# An antibody against a putative pterin-4-alpha-carbinolamine dehydratase

Let's begin with a glutamate. It projects from a helix of our target, a putative bacterial pterin-4-alpha-carbinolamine dehydratase, beside a hydrophobic patch bordered by more acidic residues.

Here is the target: MADLLNAQDIKSWLKKLPNWDHDKKHIERAFEFDDFSQAIEFVNGVAEIAEEDDHHPEIDIRYSKVTLRLSTHSEGGLTDLDFEVAEKIDTLVDE

And here is our starting antibody Fv: VH: QVQLVQSGAEVKKPGASVKVSCKAFGYTFRHYAMHWVRQAPGQGLEWVGWIYLRNGGTNYAQKFQGRVTMTRDTSISTAYMELSRLRSDDTAVYYCARMKPFSPPNYRLDYWGQGTMVTVSS VL: DIQMTQSPSSVSASVGDRVTIACRASQSIDKKLNWYQQRPGKAPQLLIYAADKLRSGVPSRFSGSGSGTDFTLTINSLQPEDFATYYCQQSNSKPFTFGGGTKLEIK

Co-folded model of the target and the binder:
Amino acid sequence: MADLLNAQDIKSWLKKLPNWDHDKKHIERAFEFDDFSQAIEFVNGVAEIAEEDDHHPEIDIRYSKVTLRLSTHSEGGLTDLDFEVAEKIDTLVDE
Amino acid sequence: QVQLVQSGAEVKKPGASVKVSCKAFGYTFRHYAMHWVRQAPGQGLEWVGWIYLRNGGTNYAQKFQGRVTMTRDTSISTAYMELSRLRSDDTAVYYCARMKPFSPPNYRLDYWGQGTMVTVSS
Amino acid sequence: DIQMTQSPSSVSASVGDRVTIACRASQSIDKKLNWYQQRPGKAPQLLIYAADKLRSGVPSRFSGSGSGTDFTLTINSLQPEDFATYYCQQSNSKPFTFGGGTKLEIK
Repeated sequence: MADLLNAQDIKSWLKKLPNWDHDKKHIERAFEFDDFSQAIEFVNGVAEIAEEDDHHPEIDIRYSKVTLRLSTHSEGGLTDLDFEVAEKIDTLVDE
Repeated sequence: QVQLVQSGAEVKKPGASVKVSCKAFGYTFRHYAMHWVRQAPGQGLEWVGWIYLRNGGTNYAQKFQGRVTMTRDTSISTAYMELSRLRSDDTAVYYCARMKPFSPPNYRLDYWGQGTMVTVSS
Repeated sequence: DIQMTQSPSSVSASVGDRVTIACRASQSIDKKLNWYQQRPGKAPQLLIYAADKLRSGVPSRFSGSGSGTDFTLTINSLQPEDFATYYCQQSNSKPFTFGGGTKLEIK
């Protein structure tokens, strides 16, 4: 039960999530790690969150760098689900 | 409110084993690493090792390799450290301390348990 | 293993004094250095991380500086609660070794 957010709601969420970038219909954040093994462990933590919420990011892994991108494809844009998952992902790392 | 509560003091004879517990409150346990640090009476802090709580992966200081085992039970948010073949110089307070594992470059131990005194005597 | 050397091992000071504690790493650790305070009979507490960043809630009279191999903890205008033992710890590579500690005593 998730509806498309308007521009005001998106702006409000982004104030809470300053490390996430907004680009039209998605939000994304890039992460840098010490090595490939740490990057994979981070991705496994992300996967656990995504399975719990039944809402999954696009995941791009390039060695020690991970880029996560969130959107609600069925709604054609951003919903509370995207930001709620992003907020939980942020708990895995330092702010 | 984040809190780490450790098991009570232990008195052991040389050659025995001890298993110390550290129960976590107020945060998502499995998203962190747990470090164990000991302090002999009147001495400084000595890093024993750590365990990543999601998957159980460990890293031990070479001095303890083969004698220490770190485990966890995520269902009760509890980490364990077992030290075997105890000697008198293992007498120390043993602390658990948490660390966010995905925080390069700034890894640090932000919350500590109250400590568990382990005394090894004949 | 990276060796961490603290100096002095102890210092006597009065309330209101300024105290400087040094920590030296055996090889470069960039700014990957933490400071902990341990009051008598208590567990250590994080004061400073990344060499110079104060943990939330730590009084501004505490400051850290340094990079590479040489690091300093400074306490301005000592308060009674600051009499404790201070430890540095490198977080550059495992094992995450500690300095030997500096005991700050009331004069």

Numbering runs sequentially along each chain, making that glutamate Glu41. Antibody residues are labelled heavy or light, and the rest are the target's. All structures and outcomes here are model predictions, so experiments might tell a different story.

At the start, heavy CDR-H2 gathers around Glu41, while CDR-H3 covers Phe33, Phe42, Leu92 and Val93. Each step modifies the parent, our best design so far, and only a superior variant replaces it.

## 1. Heavy H31F/R54N/K100V

We start with heavy H31F/R54N/K100V, and predicted binding is reduced. In the parent, heavy His31 rests on Leu92, heavy Arg54 pairs with Glu41, and heavy Lys100 hydrogen-bonds to the Thr91 backbone. The variant cannot be placed reliably. Losing two positive charges probably hurts at this acidic site, but we cannot separate the substitutions.

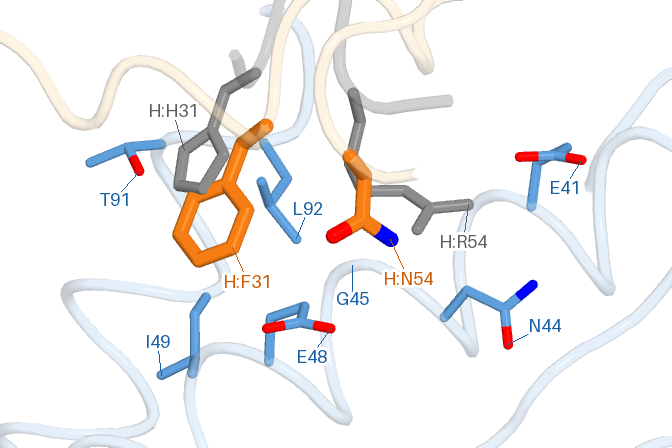
Heavy H31F/R54N near Glu41, Asn44 and Leu92, with old side chains gray, new ones orange and target residues blue. These views use one predicted model apiece and draw its polar contacts as dashes; the description keeps to bonds found in a majority of the models.

## 2. Light K32R

Light K32R leaves predicted binding essentially unchanged. The CDR-L1 lysine has no lasting contact, whereas the longer arginine forms a salt bridge with Asp34. Heavy Tyr52 and heavy Tyr107 lose their packing against Glu41 and Asp34, perhaps cancelling the gain. We keep the parent.

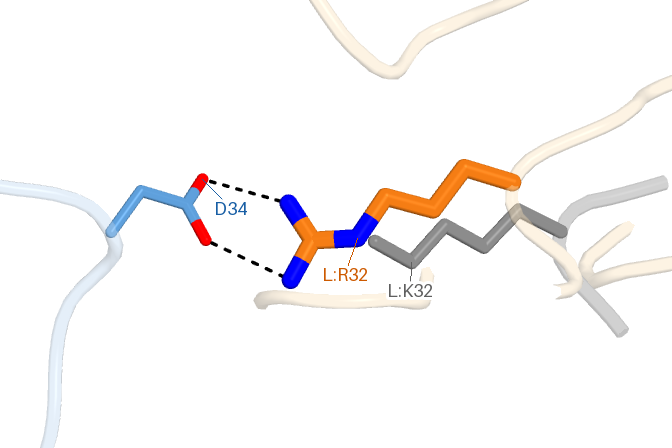
Light K32R beside Asp34.

## 3. Heavy K100Y/F102V/P104S

Heavy K100Y/F102V/P104S is inferior by the score. In the parent, heavy Phe102 spans the hydrophobic patch and heavy Pro104 lies against Phe33. Valine and serine offer less nonpolar surface, and tyrosine removes the charge near Thr91. Any of these could matter, but there is no dependable pose to inspect.

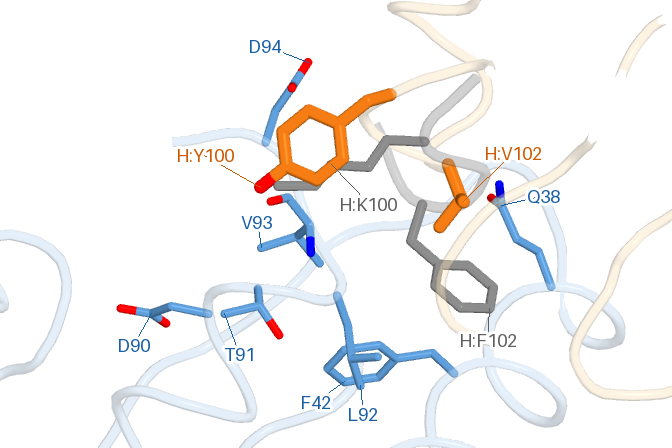
Heavy K100Y/F102V laid onto the parent's pose, near Phe42, Thr91 and Leu92.

## 4. Heavy K100L

With heavy K100L alone, predicted binding is reduced. Lysine lies along Val93 and Asp94 and donates a hydrogen bond to the Thr91 backbone, near a helix end. Leucine's side chain cannot make that bond, a plausible cause, although the variant's placement is uncertain.

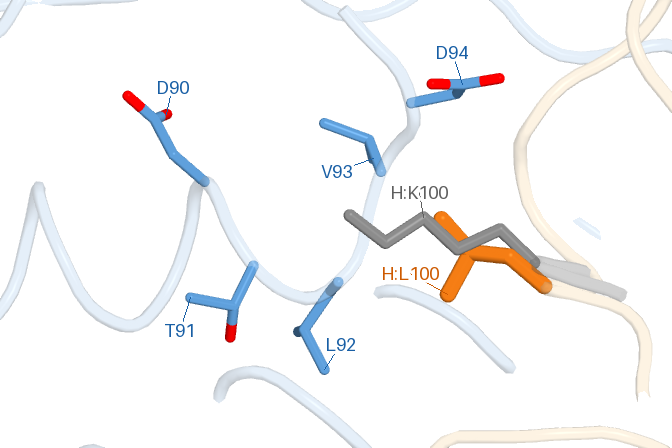
Heavy K100L with Thr91, Val93 and Asp94.

## 5. Heavy N55S

Next comes heavy N55S, and predicted binding is improved. Serine keeps asparagine's hydrogen bond to Glu41 with a shorter side chain. Light Lys94 gains a salt bridge to Asp35, while heavy His31 leaves Leu92 and heavy Arg54 loses its Glu41 bridge and Asn44 packing. Perhaps the antibody settles differently. This becomes the parent.

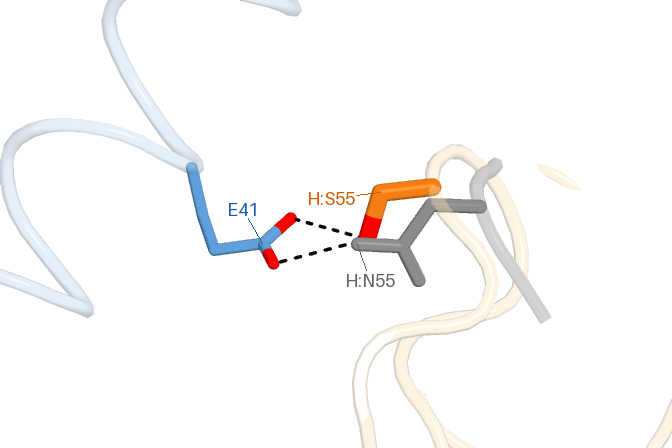
Heavy N55S beside Glu41.

## 6. Heavy S103T/N106K and light K32R

Together, heavy S103T/N106K and light K32R are superior by the score. Where serine only grazes Val93, heavy Thr103 packs against it, presumably helped by its extra methyl group. Light Arg32 pairs with Asp34, heavy Lys106 finds no regular partner, and heavy Arg54 recovers Glu41 and Asn44. We carry all three substitutions forward without knowing which helps.

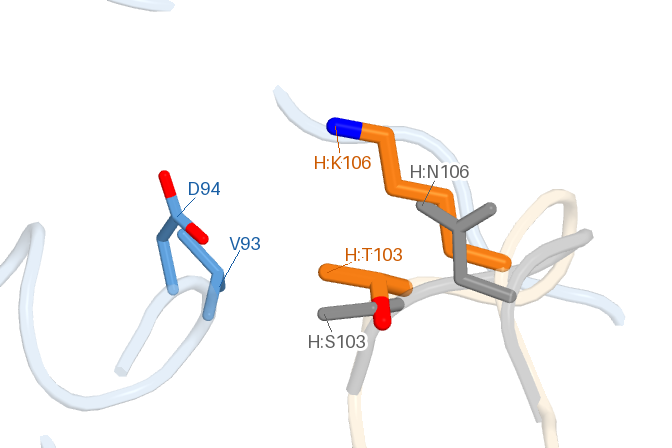
Heavy S103T/N106K with Val93 and Asp94.

## 7. Heavy R54T/S55G/K100T

For heavy R54T/S55G/K100T, predicted binding is reduced. Glu41 still receives hydrogen bonds, from heavy Thr54 and the heavy Gly55 backbone, but its salt bridge is gone. Heavy Thr100 touches Asp94 without bonding to Thr91. Neutral contacts may be poor replacements for charged ones here.

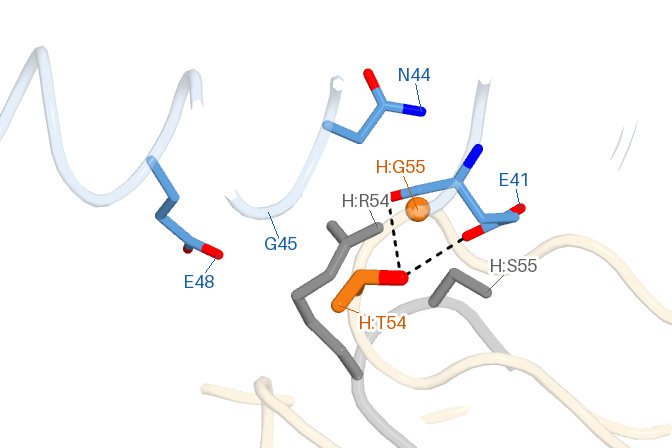
Heavy R54T/S55G near Glu41, Asn44 and Gly45.

## 8. Heavy F102Q

Heavy F102Q is far inferior by the score. The parent's ring sits against Phe33, Glu41, Phe42 and Leu92. Flexible, polar glutamine probably covers this largely nonpolar surface badly, and no convincing complex emerges.

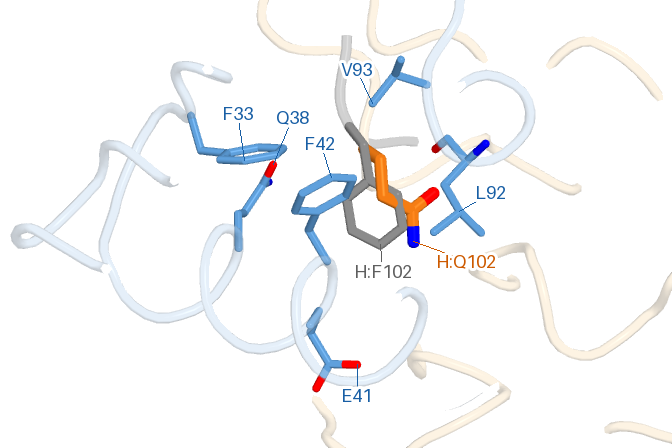
Heavy F102Q among Phe33, Glu41, Phe42 and Leu92.

## 9. Heavy Y32N/G57L/F102W

Now take heavy Y32N/G57L/F102W: predicted binding is greatly reduced. In the parent, heavy Tyr32 makes no stable contact and heavy Gly57 only brushes Glu41. Tryptophan might be too bulky for the patch, but with three substitutions and an uncertain pose, that remains a guess.

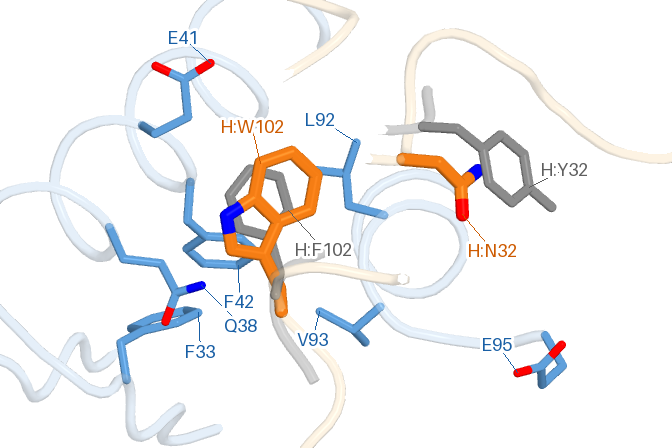
Heavy Y32N/F102W with Phe33, Phe42 and Leu92.

## 10. Heavy T103K/R108K and light D52S

Heavy T103K/R108K with light D52S comes out far inferior by the score. Both new lysines form salt bridges with Glu95, and light position 52 stays out of contact. Meanwhile, heavy Arg54 loses Glu41 and Asn44. Added salt bridges evidently do not guarantee a gain.

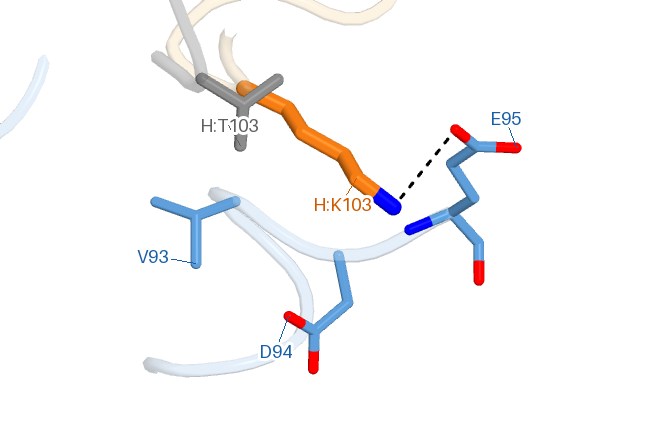
Heavy T103K near Val93, Asp94 and Glu95.

## 11. Heavy T103K

With heavy T103K by itself, predicted binding is sharply reduced. Lysine touches Val93 as threonine does, yet heavy Arg54 again lets go of Glu41 and Asn44. The long side chain may disturb how the antibody sits, though the local contacts do not explain so large a loss.

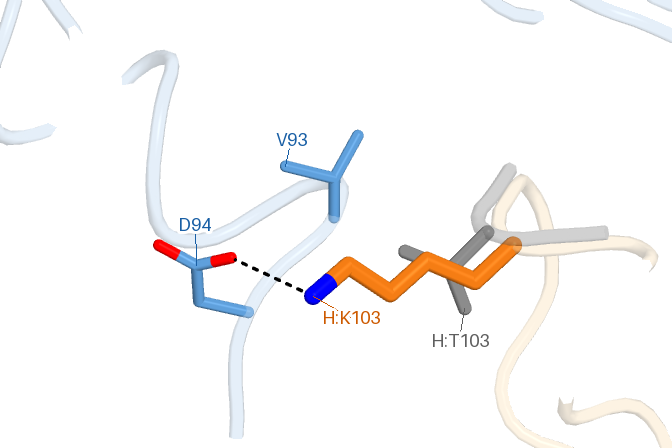
Heavy T103K beside Val93 and Asp94.

## 12. Heavy K100M

Heavy K100M is inferior by the score. Methionine resembles lysine in shape and keeps Val93, but the Thr91 bond and Glu95 contact disappear, along with heavy Arg54's bonds to Glu41. This suggests that lysine's charged tip matters.

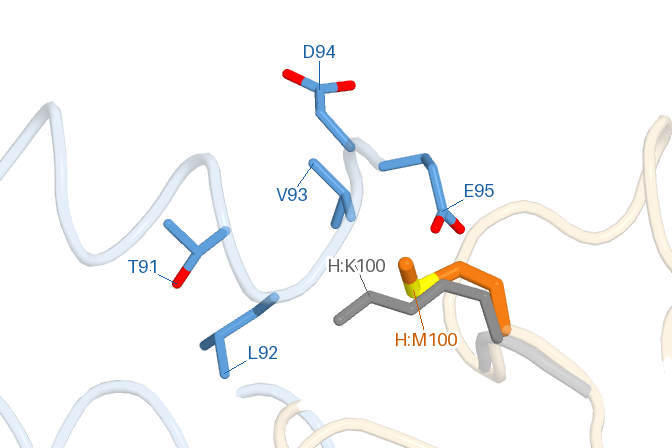
Heavy K100M with Thr91, Val93 and Glu95.

## 13. Heavy K100I

Under heavy K100I, predicted binding is greatly reduced. Branched isoleucine leans on Asp94 and offers Thr91 no hydrogen bond, and heavy Arg54 loses its bonds to Glu41. New salt bridges, from heavy Arg30 to Glu52 and heavy Arg108 to Asp94, fail to compensate.

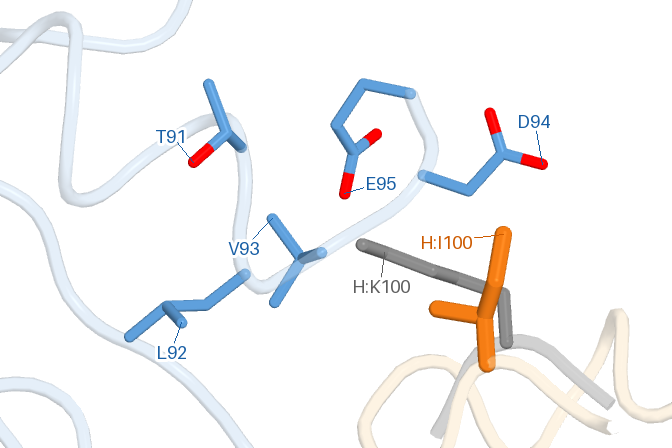
Heavy K100I near Thr91, Val93 and Asp94.

## 14. Heavy F102H

After heavy F102H, predicted binding is about unchanged. Histidine keeps Glu41, Phe42 and Leu92 but misses Phe33, so a flat ring of similar size seems adequate. Notice that heavy Arg54 loses Glu41 and Asn44 here too, so that loss alone cannot explain the earlier setbacks. The parent keeps phenylalanine.

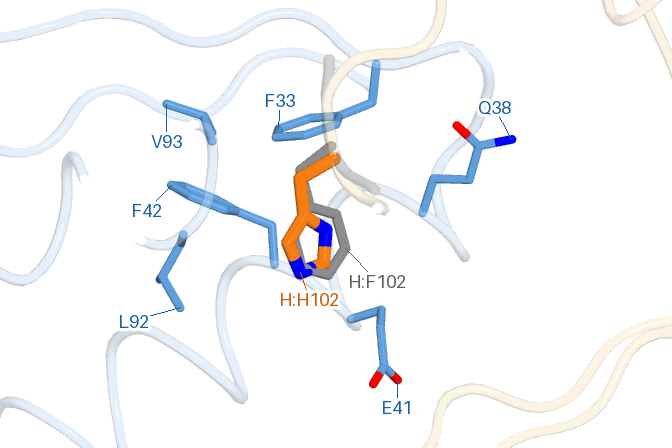
Heavy F102H among Phe33, Glu41, Phe42 and Leu92.

## 15. Heavy G57K/T103Y/Y107G

Heavy G57K/T103Y/Y107G proves far inferior by the score. Heavy Lys57 gains a hydrogen bond to Ser37, and heavy Tyr103 stays on Val93, but heavy Gly107 gives up tyrosine's bond to Gln38. That loss, a looser CDR-H3 or the added bulk could each contribute.

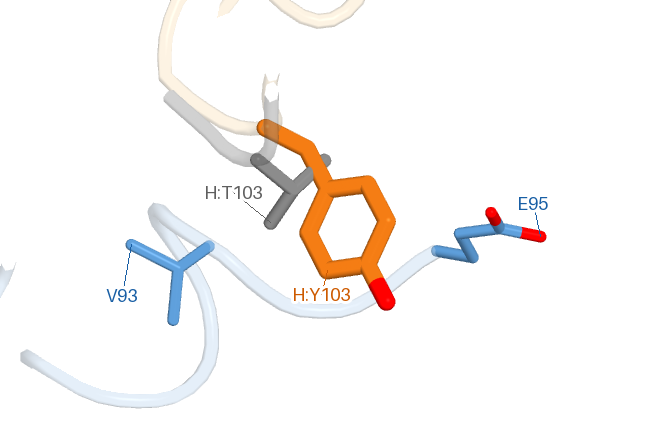
Heavy T103Y with Val93 and Glu95.

## 16. Light S91N

With light S91N, predicted binding is improved, and we have a new parent. The CDR-L3 serine has no consistent target contact, and asparagine just reaches Asp34. Its amide may suit that acidic loop, but so faint a contact hardly explains the gain.

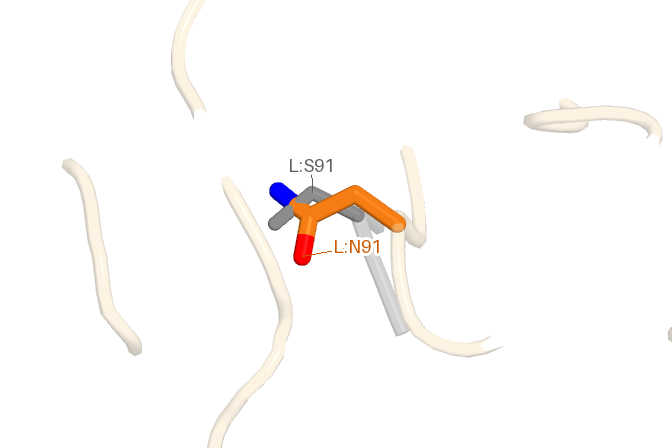
Light S91N, with no target residue close enough to draw.

## 17. Heavy R54K

Heavy R54K leaves predicted binding greatly reduced. Arginine engages both the backbone and carboxylate of Glu41 while lying along Asn44, Gly45 and Glu48. Lysine keeps the charge but pairs with Glu48 instead. Arginine's broad, flat tip, with several hydrogen-bond donors, probably fits this helix better.

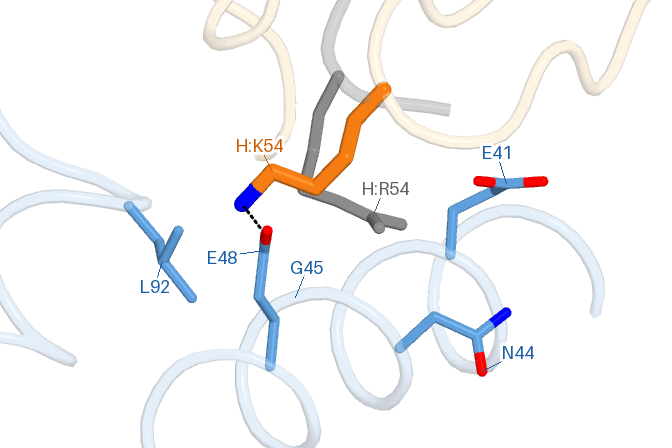
Heavy R54K with Glu41, Asn44, Gly45 and Glu48.

## 18. Heavy R30K/G57L and light F96W

Combining heavy R30K/G57L with light F96W gives a variant far inferior by the score. Heavy Lys30 preserves the Glu48 salt bridge, heavy Leu57 skims Ser37 and Glu41, and light position 96 remains out of contact. Elsewhere, heavy Arg54 loses its Glu41 bridge, heavy Lys100 leaves Val93, and heavy Pro104 leaves Phe33. Extra bulk may displace the loops, but no substitution is isolated.

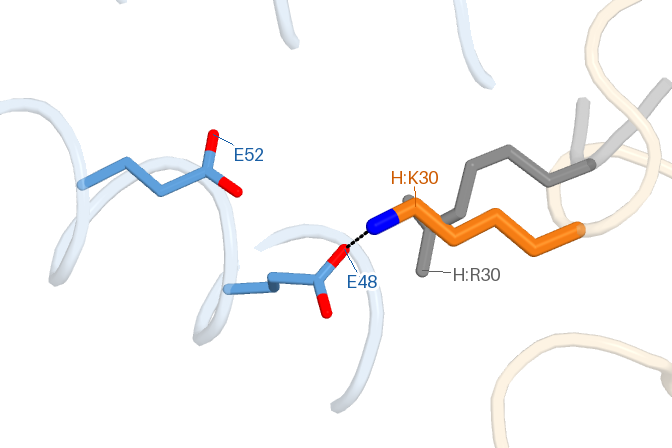
Heavy R30K near Glu48 and Glu52.

## What this target wants

Our best design comes from step 16, carries heavy N55S/S103T/N106K and light K32R/S91N, and has a confidently modelled interface. Its predicted binding is greatly improved over the start.

Here is its sequence: VH: QVQLVQSGAEVKKPGASVKVSCKAFGYTFRHYAMHWVRQAPGQGLEWVGWIYLRSGGTNYAQKFQGRVTMTRDTSISTAYMELSRLRSDDTAVYYCARMKPFTPPKYRLDYWGQGTMVTVSS VL: DIQMTQSPSSVSASVGDRVTIACRASQSIDKRLNWYQQRPGKAPQLLIYAADKLRSGVPSRFSGSGSGTDFTLTINSLQPEDFATYYCQQNNSKPFTFGGGTKLEIK

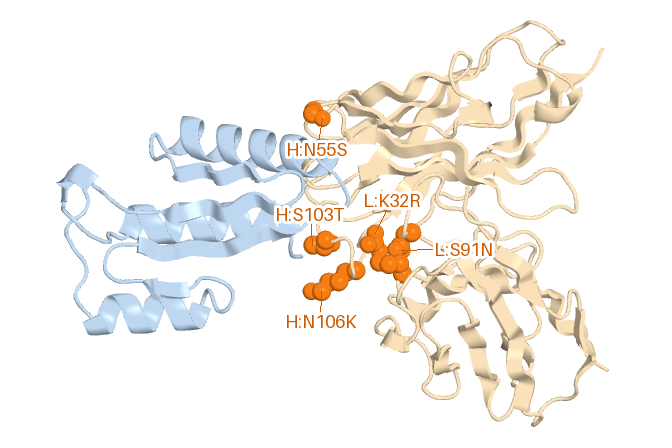
The final complex, with the target pale blue, the antibody pale orange and side chains that differ from the start as orange spheres.

So what do the predictions favor? At the hydrophobic patch, they favor a modest aromatic ring at heavy 102, either phenylalanine or histidine. Beside it, they favor heavy Lys100 for the Thr91 backbone and compact heavy Thr103 against Val93. At Glu41, they prefer heavy Arg54 with the small hydrogen-bonding heavy Ser55.

Around the rim, heavy Arg30, light Arg32 and light Lys94 meet Glu48, Asp34 and Asp35, while heavy Pro104 covers Phe33 and heavy Tyr107 bonds to Gln38, though none is shown to help by itself. Asparagine is preferred at light 91, for unclear reasons.

The predictions argue against hydrophobic replacements at heavy 100, glutamine at heavy 102, and lysine at heavy 54 or 103. Even on this acidic surface, a positive side chain appears to help only when its shape and position fit.